The target was a DUF192 domain-containing protein from Gammaproteobacteria, possibly one domain of a longer chain. Its site was made up mostly of loops, with contributions from helix and strand, and mixed hydrophobic side chains with charged ones.

Target sequence: MNFLCYIKTKALLGVVLWSVLLSTGCDARELVTVEVGGIPVSVEVASDPDARRIGLMSRRHLDADKGMLFVFPRQEIKAIWMRDTLIPLDVGFFDMKGMLVNYLSMEPRTETLHFSVAPAIYALEMNQGWYEANGIEPGMRLELPYAIQGR

Starting minibinder, 94 residues: MEETVRKVVRKTIGGKKYVIFIGFVVKDGKVKIQTVNLVPEDELSHGDFNNDDDDLLEAREEVFEILAKEVLEKGLTVEEVVDRAVELFEEKLQ

Predicted complex (target, then binder):
């Protein structure tokens, strides 16, 4: 989707139409339904370096059942921070078999590094509290609807 | 008993800020390197510690191989590996 998908505060029309021109299709990424411990969640997928770097950085709100799935090219110890992220999140790290290694709570606008405790290839960011509220624990499985490769 | 140890160093090399992350497994006082990572600090704004820049990946892999060999040959401590890793990255990224 290559349209201009965001709202500009610039006056696009004259005085009467200062109303926001909404590009209602401005969800920049399509949602994929994955399962964690059998619980379905709708995620944006960040599988390339630029998408992963941006992450949820500009978001001021994330729906309760929505998240972002980070897909890395290699299974390694992962580290992430929240320096430019505005909302509180939890992250779960998953290995190549989709098994949850650990999850962590993360505070917005902090430079604390958050690590997987063992090599991981996926990271799933959800609103803070999601893992605990759903009884998700290490060893539970992330299931994808199809193979997704990290680049 | 095995114990996982992680060390992070923030360093400016060639005018650019980096985060160097090294993971270790320590068993019976013997050190084994689990991972060596190098990420430009401006690429850590959200969600990704694993940079896919080919030159940085190559530097990381070369440093890992050198450190793994030196640990095996010399029995370096965690702190000695960290100091050595910084030296090697400074050499490769000037």
């Amino acid at each position: 989707m290559n349209f201009l998908c965001y709202i500009k505060t610039k006056a696009l029309l004259g005085v009467v139409l200062w109303s926001v021109l909404l590009s209602t299709g401005c969800d920049a990424r399509e949602l994929v339904t994955v399962e964690v411990g059998g619980i379905p969640v709708s995620v944006e997928v960040a599988s390339d370096p630029d998408a992963r770097r941006i992450g949820l950085m500009s978001r001021r709100h994330l729906d309760a059942d929505k998240g972002m799935l980070f897909v890395f090219p290699r299974q390694e110890i992962k580290a992430i921070w929240m320096r430019d992220t505005l909302i509180p999140l939890d992250v779960g790290f998953f290995d190549m078999k989709g098994m949850l290694v650990n999850y962590l709570s993360m505070e917005p606008r902090t430079e604390t590094l958050h690590f997987s405790v063992a090599p991981a290839i996926y990271a799933l960011e959800m609103n803070q509290g999601w893992y605990e509220a759903n009884g998700i624990e290490p060893g539970m499985r992330l299931e994808l609807p199809y193979a997704i490769q990290g680049r | 008993m095995e114990e996982t140890v992680r060390k992070v160093v923030r360093k400016t090399i060639g005018g650019k800020k980096y985060v160097i992350f090294i993971g270790f497994v320590v068993k019976d006082g013997k050190v084994k390197i689990q991972t060596v990572n190098l990420v430009p600090e401006d690429e850590l704004s959200h969600g990704d510690f694993n940079n896919d820049d080919d030159d940085l990946l190559e530097a990381r892999e070369e440093v890992f191989e050198i450190l793994a060999k030196e640990v095996l040959e010399k029995g370096l401590t965690v702190e000695e590996v960290v100091d050595r890793a910084v030296e090697l990255f400074e050499e490769k990224l000037q």

Every structure and effect on binding described here was a computed prediction, presumably a reasonable guess but never a measurement.

At the start, the binder's strands lay against the target's Ile77 and Phe115, while a binder loop reached Phe70, Trp81 and Arg52. Each round introduced mutations into the running best binder.

In the Arg6Phe variant of round 1, the predicted interaction with the target was strengthened. Arg6, on the binder's first strand, had rested against the target's Phe115 and hydrogen-bonded to the backbone of Ser116 and Val117. Phe6 gave up those bonds but contacted both Ile77 and Phe115, suggesting that this patch preferred hydrophobic cover. The mutation was kept.

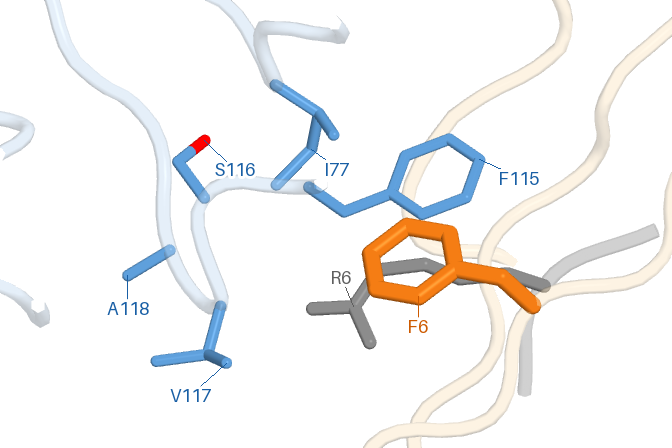
Arg6Phe beside the target's Ile77, Phe115 and Val117, with the old side chain gray, the new one orange and target residues blue. Dashes in these pictures mark polar contacts in a single prediction; the text follows the consensus of the predictions, so the two can differ.

Round 2's His46Asn and Asp52Asn variant showed essentially unchanged predicted binding. In the binder's loop, Asn46 retained the contact with the target's Phe70 and the hydrogen bond to Thr85, but lost Gly55 and Glu125. Position 52 stayed marginal. A smaller polar residue seemed tolerable at 46, but neither mutation was adopted.

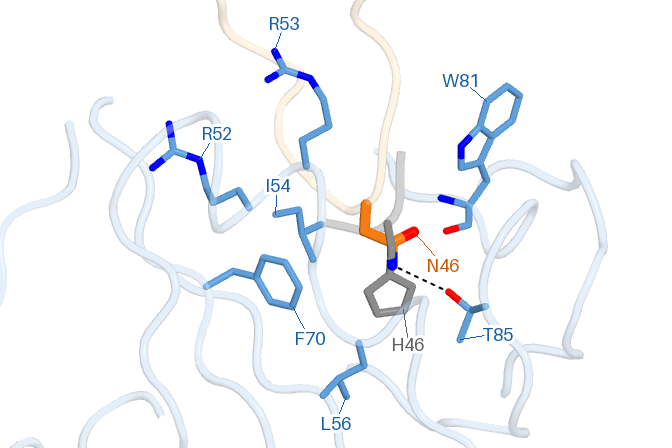
His46Asn among the target's Ile54, Phe70 and Thr85.

Versus the running best, round 3's Val19Ile and Asp52Val variant was predicted to be the stronger binder. On the second strand, Val19 had only grazed the target's Leu113, whereas the longer Ile19 reached Trp81. Val52 made no lasting contact. Elsewhere, the binder's Thr4 met the target's Val117, and Arg60 lost its salt bridge to Glu76. The added hydrophobic contact plausibly helped, though the two mutations were not separated. Both were carried forward.

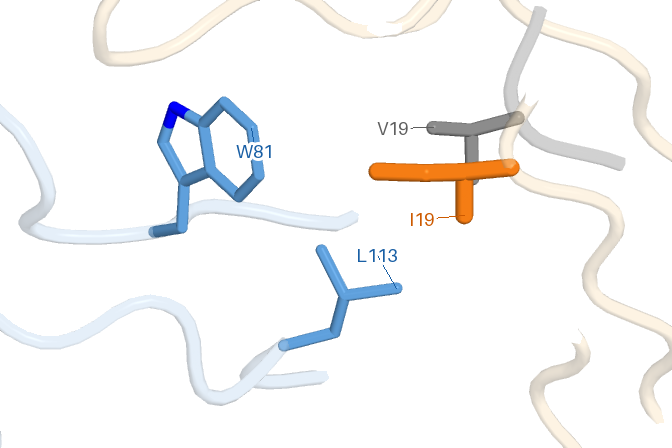
Val19Ile near the target's Trp81 and Leu113.

Round 4 tried Ile19Asn with Phe49Asp, and modelled binding dropped sharply. Asn19 lost the target's Trp81, and Asp49, in the loop, gave up Ala79 for a faint brush with Arg52. Either loss of a hydrophobic side chain could have been responsible, and the pair was discarded.

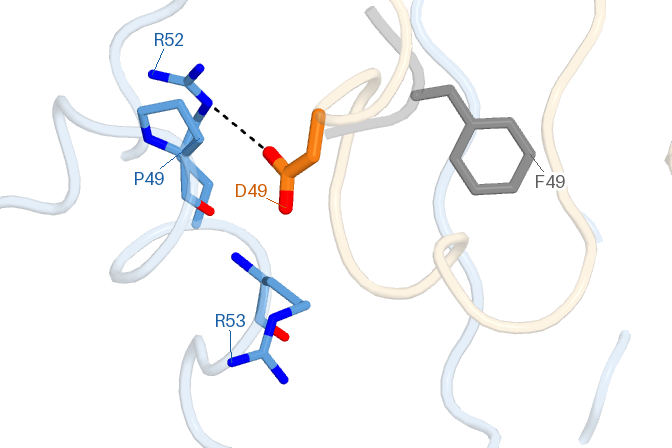
Phe49Asp near the target's Pro49, Arg52 and Arg53, with the old binder overlaid on the new pose.

In round 5's Gln34Phe and His46Val variant, the predicted interaction was weakened. Phe34, on the third strand, touched the target's Ile77 as glutamine had. Val46 still met Phe70 and Ile80 but could not hydrogen-bond to Glu125. Leaving this partly polar pocket without a polar partner may have hurt, though Phe34 could also have contributed. Neither was kept.

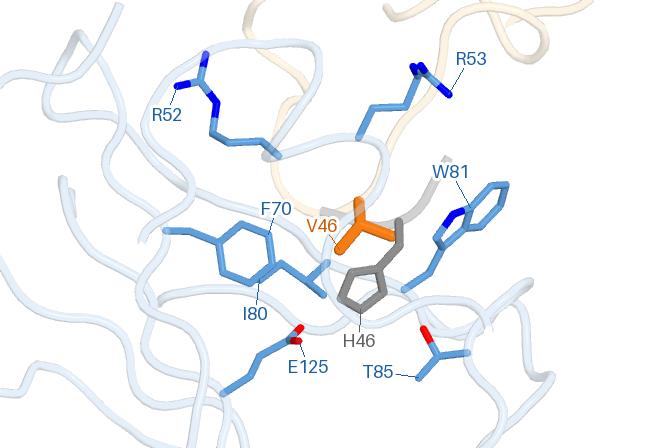
His46Val among the target's Phe70, Ile80 and Glu125.

The Phe49Lys variant of round 6 showed reduced predicted binding and was set aside. The ring's contact with the target's Ala79 disappeared, and the lysine sat near the like-charged Arg53. Repulsion may have mattered, but since aspartate had also appeared here in a weaker variant, losing the hydrophobic ring was the simpler explanation.

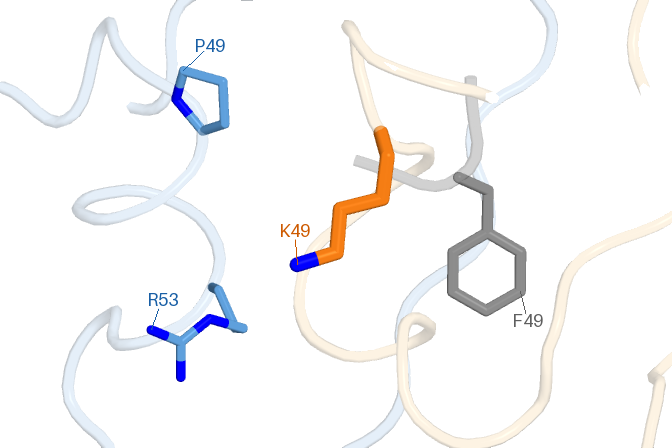
Phe49Lys near the target's Pro49 and Arg53, with the old binder overlaid on the new pose.

Round 7's Phe6Tyr and Phe21Tyr variant was, by prediction, a much weaker binder than the running best. Phe6 had covered the target's Ile77, Phe115, Ser116 and Val117, but Tyr6 held only Phe115. Tyr21, on the second strand, kept Phe115 and traded Ala79 for Ile77, hydrogen-bonding to its backbone. The binder's Thr4, Gln34 and Thr35 also lost contacts, suggesting that the strands had shifted. The pair was rejected.

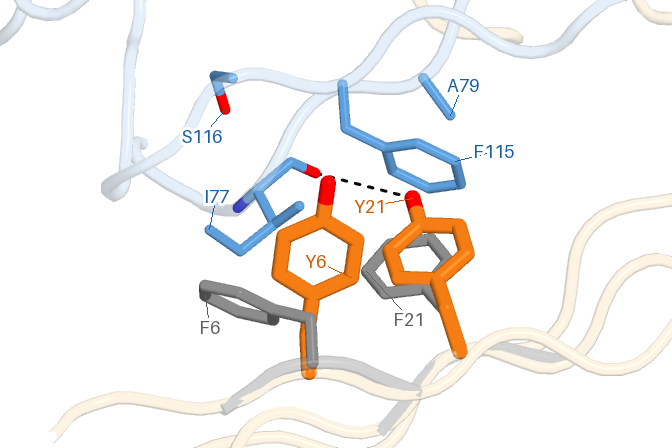
Phe6Tyr and Phe21Tyr near the target's Ile77, Ala79 and Phe115, with the old binder overlaid on the new pose.

Round 8 tried Leu44Trp, and computed binding held about steady. Leu44, in the loop, had leaned on the target's Trp81, and the larger indole added Ala79 and Leu113. There appeared to be room for bulk but no clear reward, so leucine stayed.

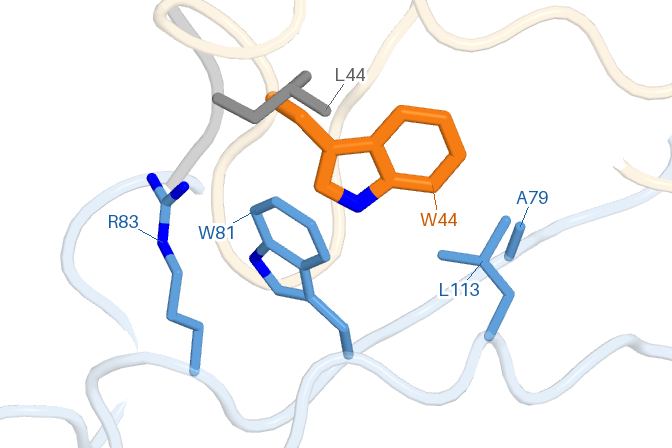
Leu44Trp beside the target's Ala79, Trp81 and Leu113.

In the Val8Leu variant of round 9, the modelled interaction was greatly weakened. Val8, on the first strand, had spanned the target's Leu113 and Phe115, whereas Leu8 touched only Leu113. Both side chains are hydrophobic, so shape probably decided it, with the compact, beta-branched valine fitting better. Val8 was retained.

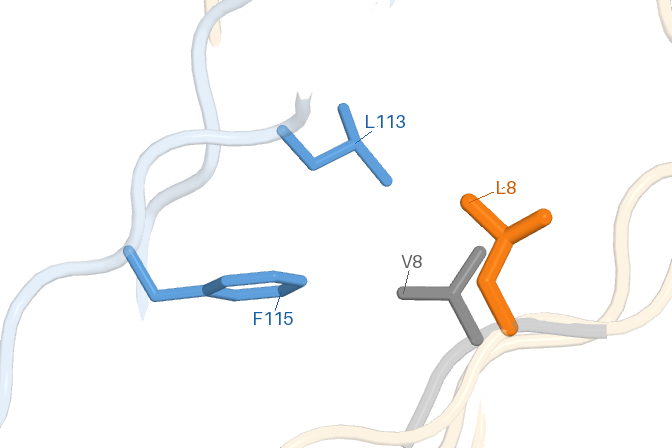
Val8Leu against the target's Leu113 and Phe115.

Round 10's Phe6Arg and Asp54Glu variant showed far poorer predicted binding and was dropped. Arg6 kept the target's Phe115 and bonded to the Ser116 backbone, but lost Ile77 and Val117. Position 54, in the binder's helix, had no stable contact either way. Together with round 1, this pointed to the loss of Phe6 as the likely cause.

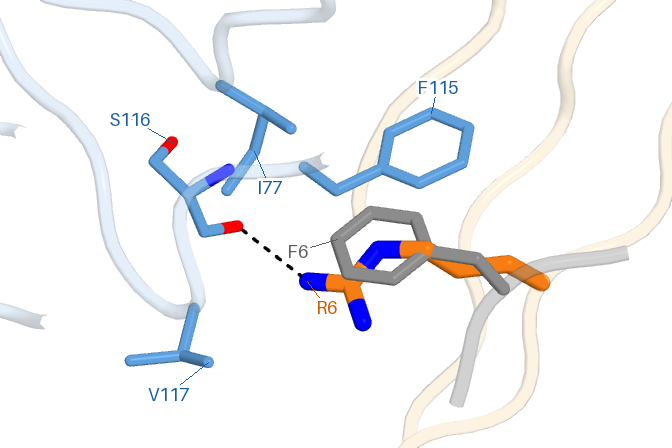
Phe6Arg near the target's Ile77, Phe115, Ser116 and Val117.

Against the running best, round 11's Asp48Glu variant was expected to be the weaker binder. Asp48, in the loop, had formed a salt bridge with the target's Arg52 and touched Phe72. Glu48 did neither and merely skimmed Ala79. With charge unchanged, the extra methylene presumably spoiled the fit, and aspartate stayed.

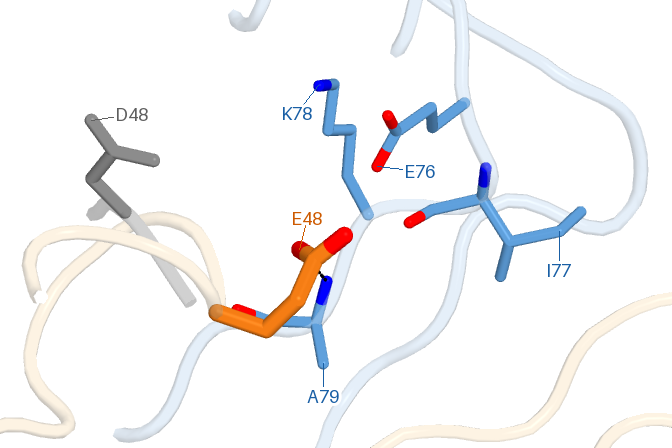
Asp48Glu near the target's Glu76, Lys78 and Ala79, with the old binder overlaid on the new pose.

Round 12 tried Phe21Tyr alone, and modelled binding rose. The ring stayed on the target's Phe115 and met Leu113 in place of Ala79, while the binder's His46 gained a backbone-to-backbone hydrogen bond with the target's Trp81. The new hydroxyl showed no bond of its own, so better seating may have explained the gain. Tyr21 was kept, and round 7's loss now seemed due to Tyr6 or to the combination.

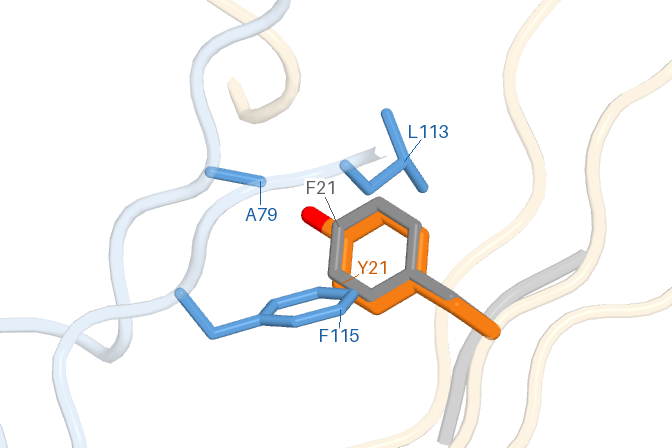
Phe21Tyr beside the target's Ala79, Leu113 and Phe115.

In round 13's Phe6Arg and Val52Asp variant, the computed interaction was severely weakened. Arg6 again exchanged the target's Ile77 for a bond to the Ser116 backbone, and the binder's Thr4 lost Val117. Asp52 only brushed the target's Pro49. The missing ring was again the likelier cause, and both reversions were discarded.

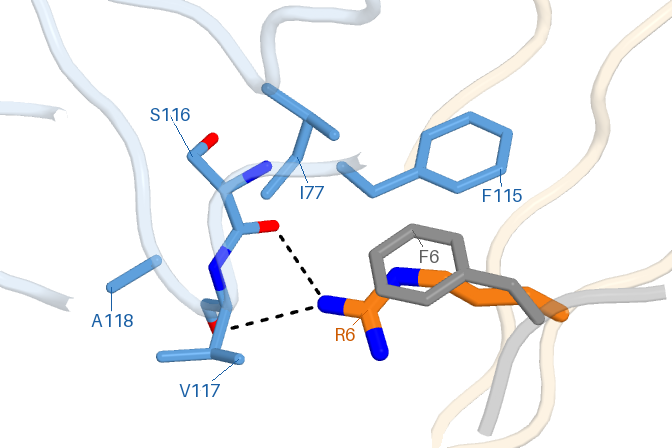
Phe6Arg beside the target's Ile77, Phe115 and Ser116.

The Leu44Met and Ser45His variant of round 14 showed improved predicted binding. Met44 preserved the backbone hydrogen bond to the target's Arg83. Ser45 had made only glancing contacts, whereas His45 lay against Arg53 and bonded through its backbone to Trp81. An imidazole can sit favorably along an arginine, making His45 a plausible but unisolated contributor. Both mutations joined the running best.

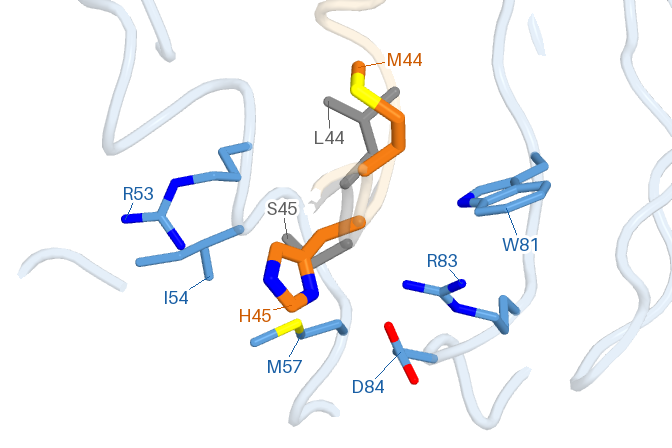
Leu44Met and Ser45His near the target's Arg53, Trp81 and Arg83.

Compared with that design, round 15's His46Glu and Val52Ala variant was predicted to be a far weaker binder. His46 had nestled against the target's Phe70 and Ile80 and hydrogen-bonded to Trp81 and Glu125. Glu46 bonded to Thr85 and the Leu56 backbone instead, but brought a negative charge close to Glu125, and the binder's Asp48 lost its salt bridge. Since Ala52 made no steady contact, repulsion at 46 was the probable problem. Neither was kept.

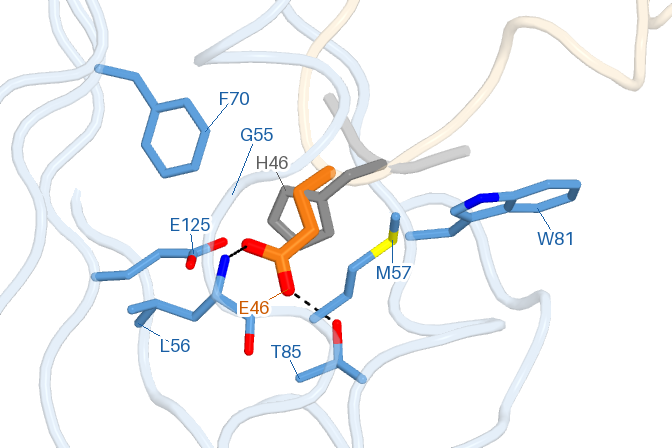
His46Glu among the target's Leu56, Phe70, Thr85 and Glu125.

Round 16 tried Gln34Pro, and predicted binding fell. Proline lost glutamine's contact with the target's Ile77, and the binder's Asn50 lost its bond to that residue's backbone. Lacking an amide hydrogen, proline may also have disturbed the strand. Gln34 stayed.

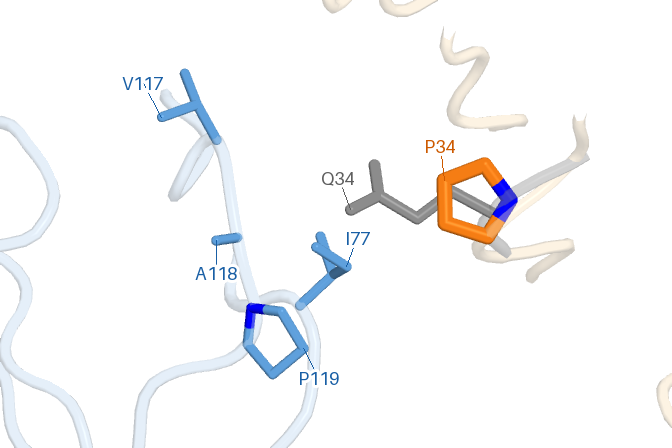
Gln34Pro near the target's Ile77, Val117 and Pro119.

When Asp48Glu returned in round 17, the modelled interaction was much weakened. This time the salt bridge to the target's Arg52 survived, but the snug contact with it did not, and the binder's Glu41 and Met44 lost their backbone bonds to Arg83. The longer side chain apparently displaced the loop, and it was again rejected.

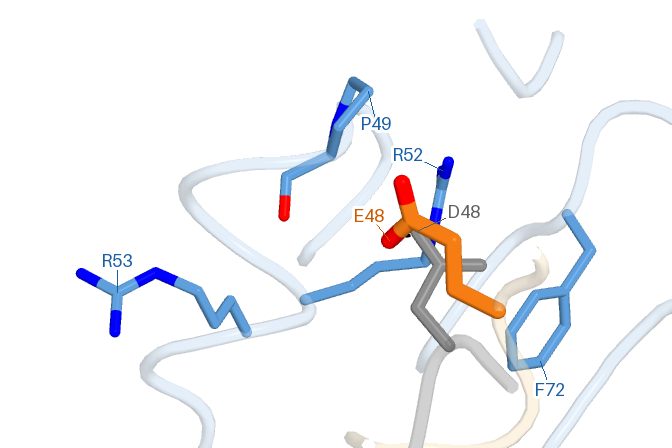
Asp48Glu near the target's Arg52, Arg53 and Phe72.

Round 18's Gly47Asn variant showed about the same predicted binding. Gly47, in the loop, had hardly reached the target, while Asn47 contacted its Arg52, Phe70, Phe72 and Ile80. The contacts did not explain the lack of a gain, and glycine was retained.

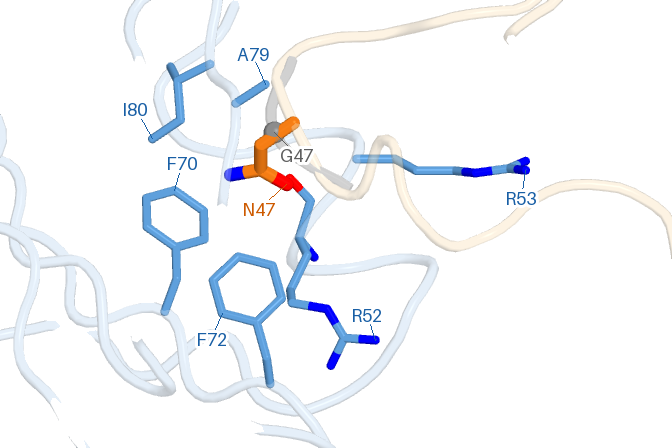
Gly47Asn among the target's Arg52, Phe70, Phe72 and Ile80.

The best design overall came from round 14 and carried Arg6Phe, Val19Ile, Phe21Tyr, Leu44Met, Ser45His and Asp52Val. It had a confidently modelled interface and was predicted to bind far better than the start.

Final sequence: MEETVFKVVRKTIGGKKYIIYIGFVVKDGKVKIQTVNLVPEDEMHHGDFNNVDDDLLEAREEVFEILAKEVLEKGLTVEEVVDRAVELFEEKLQ

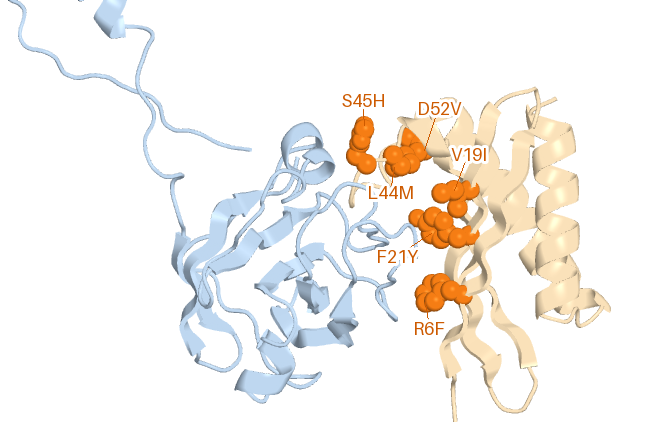
The final complex, with the target pale blue, the binder pale orange and side chains that differ from the start as orange spheres.

The predictions favored closely fitted hydrophobic cover over the target's Ile77, Trp81, Leu113, Phe115 and Val117, supplied by the binder's Phe6, a compact Val8, Ile19 and Tyr21, with Gln34 flanking the target's Ile77. In the binder's loop, they favored an aromatic ring at 49 over the target's Ala79, a short acid at 48 for Arg52, and histidine at 46 between Phe70 and Glu125, where asparagine seemed tolerable. Met44 and His45 helped as a pair beside the target's Arg53, Trp81 and Arg83. The predictions disfavored arginine and probably tyrosine at binder position 6, leucine at 8, proline at 34, glutamate at 48 and probably at 46, and charge at 49. Extra contacts from tryptophan at 44 or asparagine at 47 brought no predicted benefit.